The starting design is an antibody Fv that sits on a largely helical face of PqqD, the pyrroloquinoline quinone biosynthesis peptide chaperone from Pseudomonadota. CDR-H3 occupies the middle of the site, flanked by CDR-H2 and the light-chain loops. All structures and binding verdicts here are computed, and none has been checked by experiment.

Target: MFRWEESQQAYVLMYPEGIVKLNTTAGEILTRCNGTNTVDDIVHQLSKLFSEQPEFIEPRVHQFLEVCHGKGWIQPQS

Starting design: VH: QVQLVQSGAEVKKPGSSVKVSCKASGGTLSDYLIHWVRQAPGQGLEYLGYIIPDYDFANYNEKFKGRVTITADKSTSTAYMELSSLRSEDTAVYYCARERFTISAGGMDYWGQGTMVTVSS VL: DVVMTQSPLSLPVTLGQPASISCRSSQSVQISSGGSILYWFQQRPGQSPRRLIYKISTRASGVPDRFSGSGSGTDFTLKISRVEAEDVGVYYCMQEQLTRYTFGQGTKLEIK

The two are predicted to dock like this:
């Protein structure tokens, strides 16, 4: 379960054995993994949010998405 | 001020393993990647892989897949690199370096002092 | 597999004169937002590497403004406008392509 946790002022990923606290970057990427956004959609939205050129964001998005797939946080049909 | 302090020099025989530590003194591993890079005597830099300690996720250069293992212990703020099946060509200085995990890539901003690993019979 | 090629490999320079180091990637990567990210590192004799330039042209904190980076596509350049004695060492480019990191072979800068 993924949500903003007010008591920790952070995004959290919750599962039966515990909690994974996400930094702002990880949380903003994961929030945009909604089943309809492409990687390009995510990069464009983050470029606006953080006022940064897309070419310096896209590698970070790919890097974190590899973490998510490797840890099973994102499913292919979710 | 954060420093990356690595374990001391090691002399190893071919076929054995070595585990180098990298401690973040005066700081934390949270919100960082820890990279590992080596440099054989008189040679250039060669990338080994990284770990994101917050997520316990490691990524490796394909050249070293199967021989290198990168881990971290957040409670002691220490990352580790283990290289197995050592050969003479693995003789090198091994560096750790950190990179802040942010939306825009900044690269390796601080490097450890290096750990000399000598592989000889 | 990306190969980063630096030129020259050895660079003798007179104090106060400019220096230029080239870095070329074997592959041009076309992704929807742009390409790869290039870094420059300096390694002084007997020391660990230190970051000079990231994001192709952004100087790291504490790096003198005589260092500048430029380039795009497969071709990148590090320039030193006026070489000083402290600039002696080996300079490495490094490309970050998605989740892969590749160093160039290094350029040794010496005062002649």
């Amino acid at each position: 379960m993924f949500r903003w946790e007010e008591s920790q002022q952070a995004y959290v990923l919750m599962y039966p054995e515990g909690i994974v606290k996400l930094n702002t970057t990880a949380g903003e990427i994961l929030t945009r993994c909604n089943g309809t956004n492409t990687v390009d959609d995510i990069v464009h939205q983050l470029s606006k949010l953080f006022s940064e050129q897309p070419e310096f964001i896209e590698p970070r998005v790919h890097q974190f998405l590899e973490v998510c797939h490797g840890k099973g946080w994102i499913q292919p049909q979710s | 001020q954060v420093q990356l302090v690595q374990s001391g020099a090691e002399v190893k025989k071919p076929g054995s393993s070595v585990k180098v530590s990298c401690k973040a003194s005066g700081g934390t591993l949270s919100d960082y990647l820890i990279h590992w890079v080596r440099q054989a005597p008189g040679q250039g830099l060669e990338y080994l892989g990284y770990i994101i300690p917050d997520y316990d996720f490691a990524n490796y250069n394909e050249k070293f897949k199967g021989r290198v293992t990168i881990t971290a212990d957040k409670s002691t703020s220490t990352a580790y690199m283990e290289l197995s099946s050592l050969r003479s060509e693995d003789t090198a200085v091994y560096y750790c370096a950190r990179e802040r995990f942010t939306i825009s890539a900044g690269g390796m901003d601080y490097w450890g002092q290096g750990t000399m690993v000598t592989v000889s019979s | 597999d990306v190969v980063m090629t630096q030129s020259p490999l050895s660079l003798p320079v007179t104090l106060g004169q400019p220096a230029s180091i080239s870095c070329r990637s074997s592959q041009s990567v076309q992704i929807s937002s742009g390409g790869s990210i290039l870094y420059w590192f300096q390694q002084r004799p007997g020391q660990s590497p230190r970051r000079l330039i990231y994001k192709i042209s952004t100087r790291a904190s504490g790096v003198p403004d005589r260092f500048s980076g430029s380039g795009s596509g497969t071709d990148f350049t590090l320039k030193i406008s006026r070489v000083e004695a402290e600039d002696v060492g080996v300079y490495y480019c490094m490309q970050e392509q998605l989740t892969r990191y590749t160093f160039g072979q290094g350029t040794k800068l010496e005062i002649k």

Binder residues carry H: for the heavy chain or L: for the light, numbered sequentially along each, and unprefixed residues are the target's. Each variant is built on and compared with the running best, initially the starting design.

The first mutation is H:Ile103 to Thr. The isoleucine nestles against Thr25, Leu46, Phe50 and Ile57, with a backbone hydrogen bond to Thr25. The predicted verdict is reduced binding. No reliable pose emerges, but a smaller, polar side chain probably suits this greasy pocket poorly.

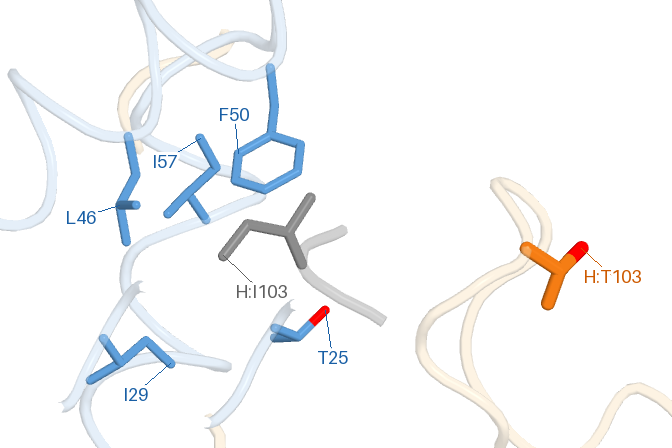
H:Ile103 (gray) to Thr (orange), overlaid on the earlier pose, with the target's Thr25, Leu46, Phe50 and Ile57 in blue. In every panel, a dashed line is a polar contact in that particular model; some don't hold up in repeat predictions, and the text doesn't count them.

L:Lys55 to His replaces a CDR-L2 lysine that forms a salt bridge with Glu52 and lies against Phe56. Here the computed verdict is strongly unfavorable. The variant cannot be placed confidently, though histidine, shorter and mostly neutral, would be unlikely to keep the bridge.

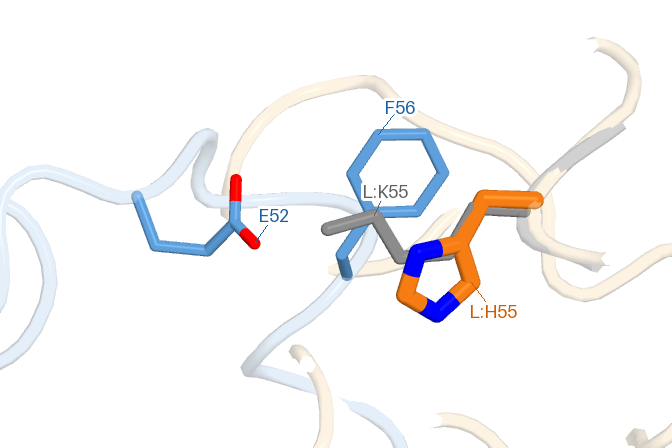
L:Lys55 to His on the earlier pose, beside Glu52 and Phe56.

Next come H:Ile52 to Val, H:Phe57 to Leu and H:Phe101 to Leu. H:Ile52 grazes Val67, H:Phe57 covers Glu66 and Val67, and H:Phe101 rests on Arg60 and Phe64. Computed for the trio: much weaker binding. With no dependable pose, I can only suspect that trimming these hydrophobic side chains leaves gaps.

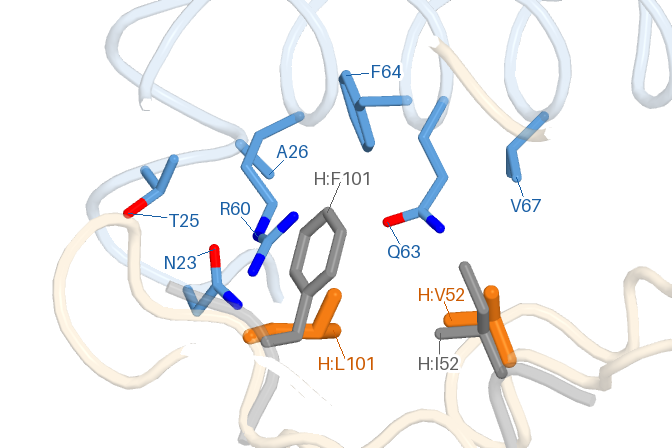
H:Phe101 to Leu and H:Ile52 to Val, near Arg60, Phe64 and Val67.

H:Phe101 to Leu now accompanies H:Phe57 to Trp and L:Thr99 to Leu. That CDR-L3 threonine touches Gln63 and hydrogen-bonds to Glu66. The verdict on this set is reduced predicted binding. The pose is uncertain, and a lost ring, an enlarged ring or a missing hydroxyl could each contribute.

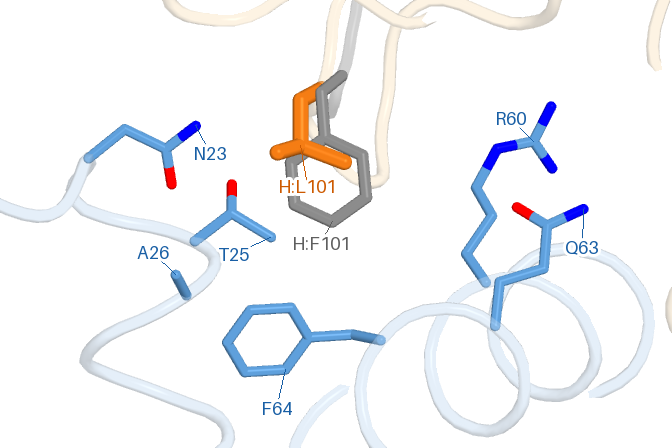
H:Phe101 to Leu among Asn23, Thr25, Arg60 and Phe64.

Another variant combines H:Phe101 to Leu, H:Ile103 to Ser, L:Ser33 to Tyr and L:Thr99 to Asp. L:Ser33, in CDR-L1, touches Pro54 and hydrogen-bonds to Glu58. For this combination, the prediction is strongly unfavorable. There is no trustworthy pose, but CDR-H3 loses hydrophobic bulk, and the aspartate may repel Glu66.

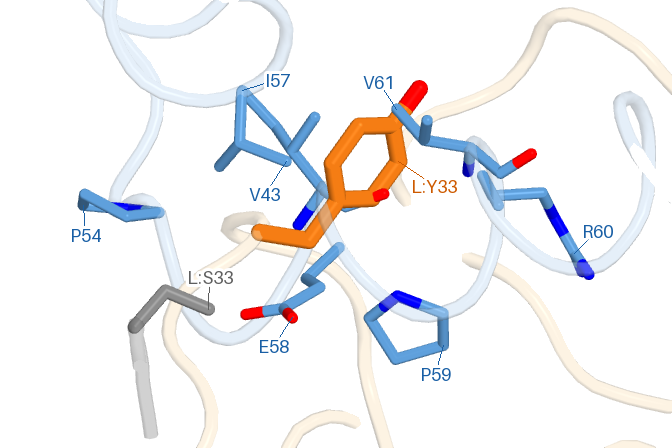
L:Ser33 to Tyr on the earlier pose, near Val43, Pro54 and Glu58.

H:Ile103 to Ala leaves only a methyl group facing Leu46, Phe50 and Ile57. The calculation gives much weaker binding. The geometry is unresolved, but alanine faring worse than threonine fits a pocket that needs filling.

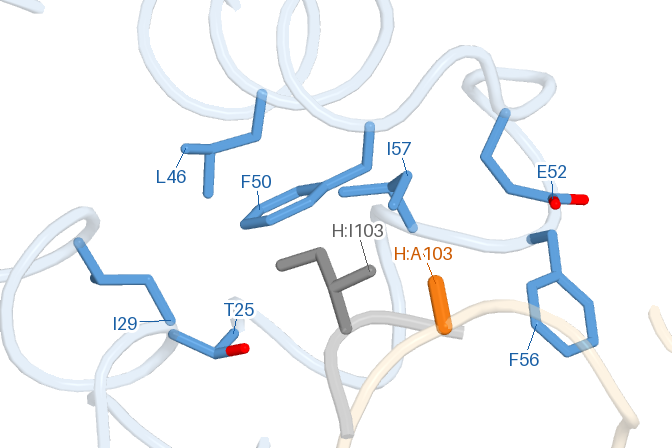
H:Ile103 to Ala, with Leu46, Phe50 and Ile57.

H:Tyr55 to Trp comes with H:Ile103 to Ser, H:Ala105 to Leu and L:Ser33 to Phe. The CDR-H2 tyrosine lies among Val20, Leu22, Phe64, Val67 and Trp73, while the alanine skims Phe56 and Arg60. The modelled verdict is greatly reduced binding. No pose is convincing. Shrinking H:Ile103 might be enough to explain the loss, though the bulkier replacements could also crowd the interface.

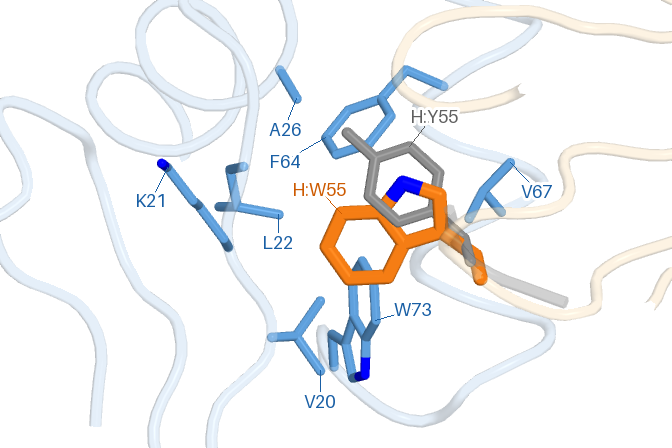
H:Tyr55 to Trp on the earlier pose, amid Leu22, Phe64, Val67 and Trp73.

L:Ser33 to Gly removes the side chain beside Pro54 and Glu58. Taken alone, it earns an essentially neutral predicted verdict and is not kept. Glycine only brushes Glu58, and the hydrogen bond from L:Thr99 to Glu66 also goes, suggesting that these polar contacts contribute little.

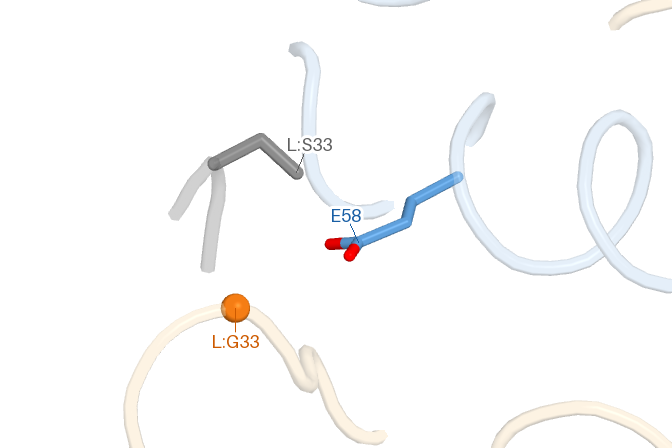
L:Ser33 to Gly beside Glu58, with the old binder overlaid on the new pose.

H:Tyr55 to Gln and H:Phe101 to Asn replace the rings on Phe64, while H:Gly106 to Asp alters a residue just within reach of Arg60. Computed for these together: weaker binding. The placement is unreliable, but amides are plausibly poor substitutes for aromatics on a hydrophobic surface.

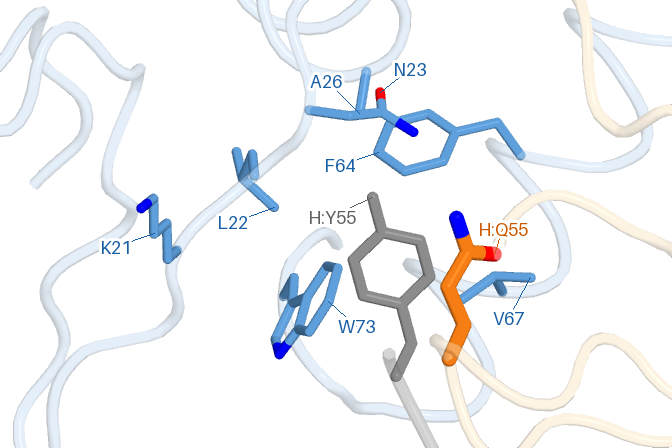
H:Tyr55 to Gln, with Leu22, Phe64, Val67 and Trp73.

H:Ala105 to Pro changes the CDR-H3 residue that scarcely reaches Phe56 and Arg60. The verdict is improved predicted binding, and this becomes the running best. Both the proline and L:Ile56 now press on Phe56, although H:Phe101 and H:Thr102 loosen their hold on Arg60. Proline probably adds nonpolar surface and may stiffen the loop.

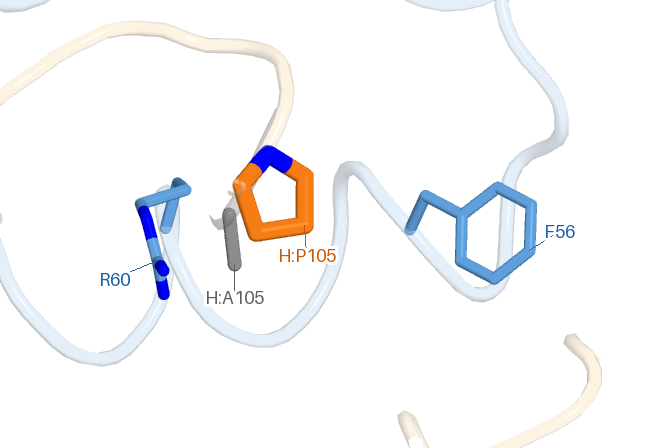
H:Ala105 to Pro beside Phe56 and Arg60.

Onto that background go H:Phe57 to Met, H:Thr102 to Tyr, L:Glu96 to Gln and L:Leu98 to Lys. Beforehand, the phenylalanine covers Glu66 and Val67, the threonine grazes Thr25 and Arg60, the glutamate pairs with Arg60, and the leucine leans on His62. Looking at all four, the computed verdict is strongly favorable, so they are carried forward.

H:Met57 lies along Val67 and Lys71, L:Gln96 trades the salt bridge for contact with Pro59, and L:Lys98 stays on His62. Arg60 gains backbone hydrogen bonds with H:Tyr102 and H:Arg100, and meets H:Phe101 again. A better-seated CDR-H3 may be the reason, but no single mutation can claim the credit.

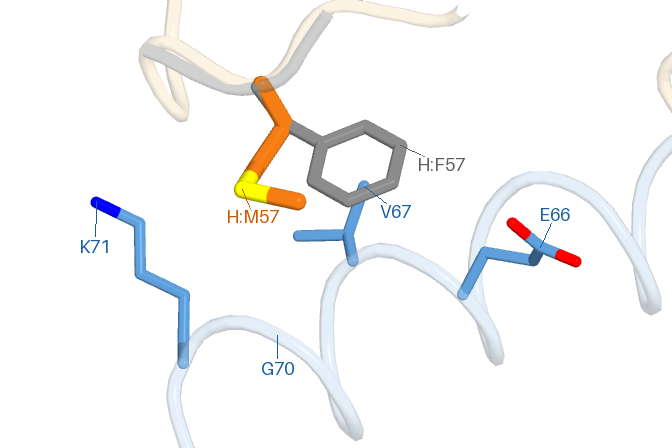
H:Phe57 to Met, near Glu66, Val67, Gly70 and Lys71.

H:Glu99 to Gln neutralizes the remaining salt-bridge partner of Arg60. Binding is computed to be much weaker, and the pose becomes uncertain. Glutamine has nearly the same shape as glutamate, so the charge is very likely what matters.

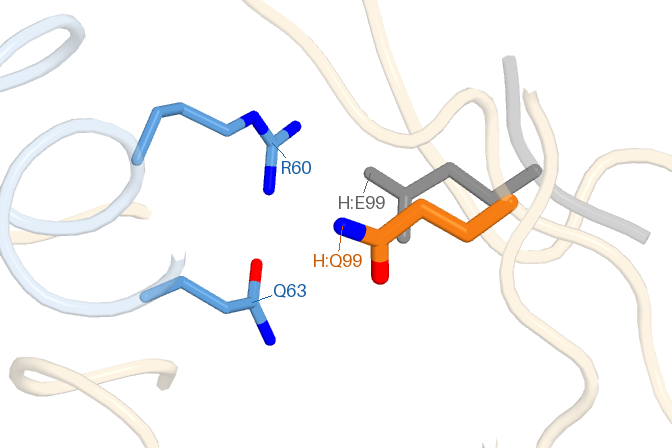
H:Glu99 to Gln, with Arg60 and Gln63.

H:Tyr55 to Met removes the ring lying against Leu22, Phe64, Val67 and Trp73. The predicted verdict is reduced binding. Methionine keeps most of that packing and the backbone hydrogen bond to Lys71 but loses Leu22, and H:Asn59 lets go of Glu66. A slim, flexible chain seems to cover this patch less well than a ring.

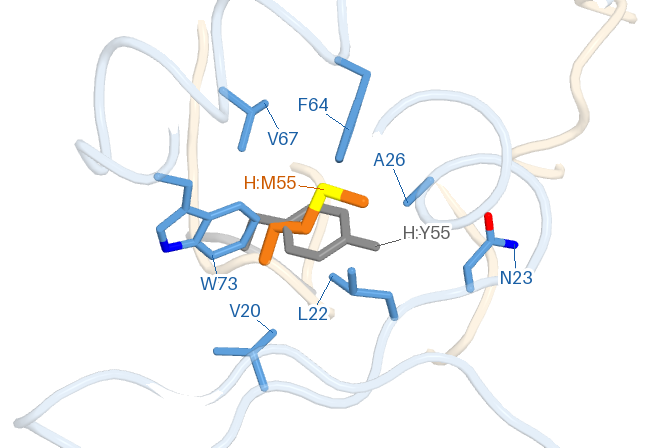
H:Tyr55 to Met among Leu22, Phe64, Val67 and Trp73.

The next variant joins H:Ile52 to Met, H:Tyr102 back to Thr and L:Gly34 to Phe. The isoleucine brushes Val67, the tyrosine has a backbone hydrogen bond to Arg60, and the glycine hardly meets Glu58, Pro59 and His62. For this group the prediction is favorable, making it the running best.

L:Phe34 spreads over Asp40, Val43, Pro54, Glu55 and Glu58, adding a backbone hydrogen bond to Glu58. H:Met52 remains peripheral, and H:Thr102 keeps the bond to Arg60. The new ring is the likeliest contributor, though it is not tested alone.

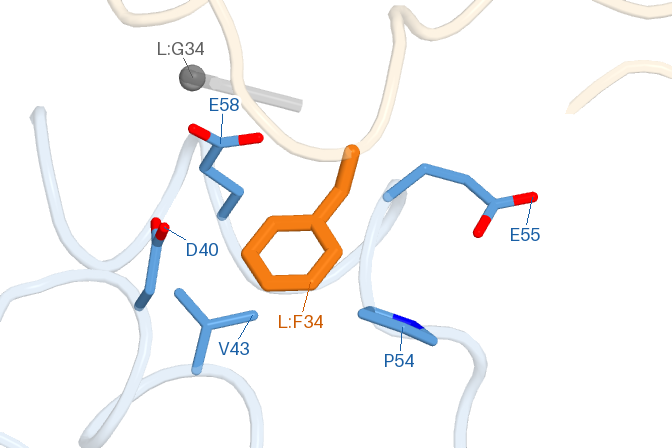
L:Gly34 to Phe near Asp40, Val43, Pro54, Glu55 and Glu58, with the old binder overlaid on the new pose.

L:Ile56 to Trp enlarges a CDR-L2 residue resting on Phe56. Computed for this mutation: practically unaltered binding, so isoleucine stays. Tryptophan reaches Glu55 as well, but touching a flexible, charged side chain probably earns little.

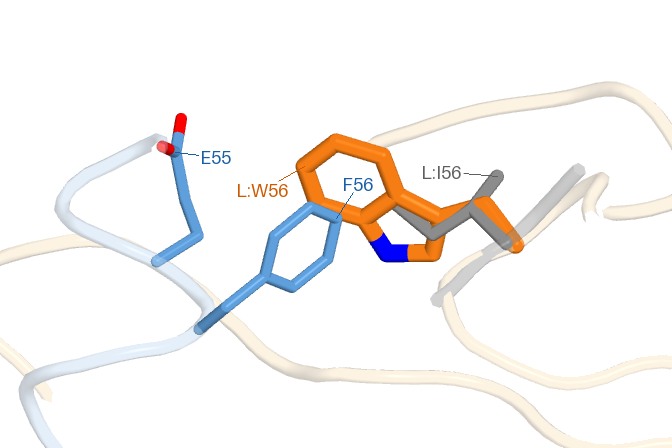
L:Ile56 to Trp beside Glu55 and Phe56.

H:Tyr50 to Ser is combined with H:Thr102 to Glu, H:Pro105 to Asp and L:Gly35 to His. The tyrosine contacts Gln63, the threonine bonds to Arg60, the proline sits against Phe56 and Arg60, and the glycine skims Glu55 and Glu58. The modelled verdict is reduced binding.

Both new acids make backbone hydrogen bonds with Arg60, and L:His35 touches Glu55 and hydrogen-bonds to Glu58. However, H:Ser50 finds no lasting partner, the proline's packing is gone, and H:Ser104 leaves Glu52. Those losses probably outweigh the added polar contacts.

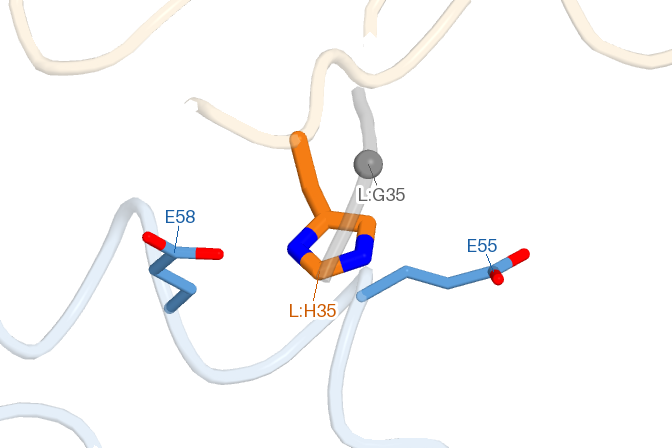
L:Gly35 to His, with Glu55 and Glu58.

The best design overall thus carries H:Ile52 to Met, H:Phe57 to Met, H:Ala105 to Pro, L:Gly34 to Phe, L:Glu96 to Gln and L:Leu98 to Lys. Its interface is modelled with confidence, and its predicted binding is far better than that of the starting design.

Final design: VH: QVQLVQSGAEVKKPGSSVKVSCKASGGTLSDYLIHWVRQAPGQGLEYLGYIMPDYDMANYNEKFKGRVTITADKSTSTAYMELSSLRSEDTAVYYCARERFTISPGGMDYWGQGTMVTVSS VL: DVVMTQSPLSLPVTLGQPASISCRSSQSVQISSFGSILYWFQQRPGQSPRRLIYKISTRASGVPDRFSGSGSGTDFTLKISRVEAEDVGVYYCMQQQKTRYTFGQGTKLEIK

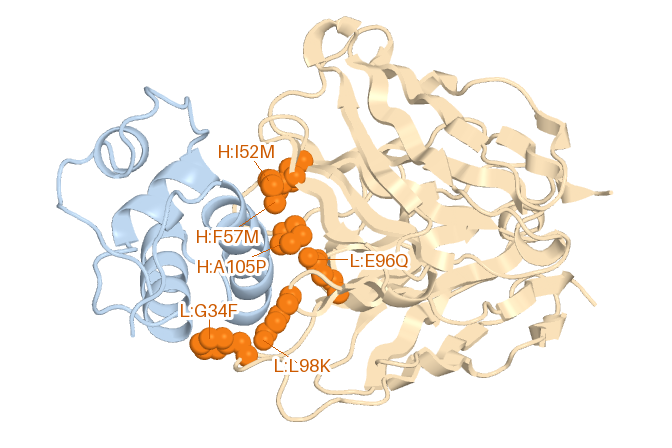
The final complex, with the target in pale blue, the binder in pale orange and side chains that differ from the start as orange spheres.

Against this face of PqqD, the predictions favor well-filled hydrophobic patches backed by specific charge pairs. That means a bulky aliphatic residue at H:103 for Leu46, Phe50 and Ile57, tyrosine at H:55 against Leu22, Phe64, Val67 and Trp73, and probably phenylalanine at H:101, which is only ever changed in combination. An acid at H:99 should face Arg60, and a lysine at L:55 should face Glu52, whereas the acid at L:96 appears dispensable.

Around that core, the predictions favor proline at H:105 and, on the evidence of combined mutations, methionine at H:57 and an aromatic ring at L:34. They argue against shrinking the hydrophobic anchors, neutralizing H:Glu99 or L:Lys55, and giving up established packing for extra hydrogen bonds at the rim.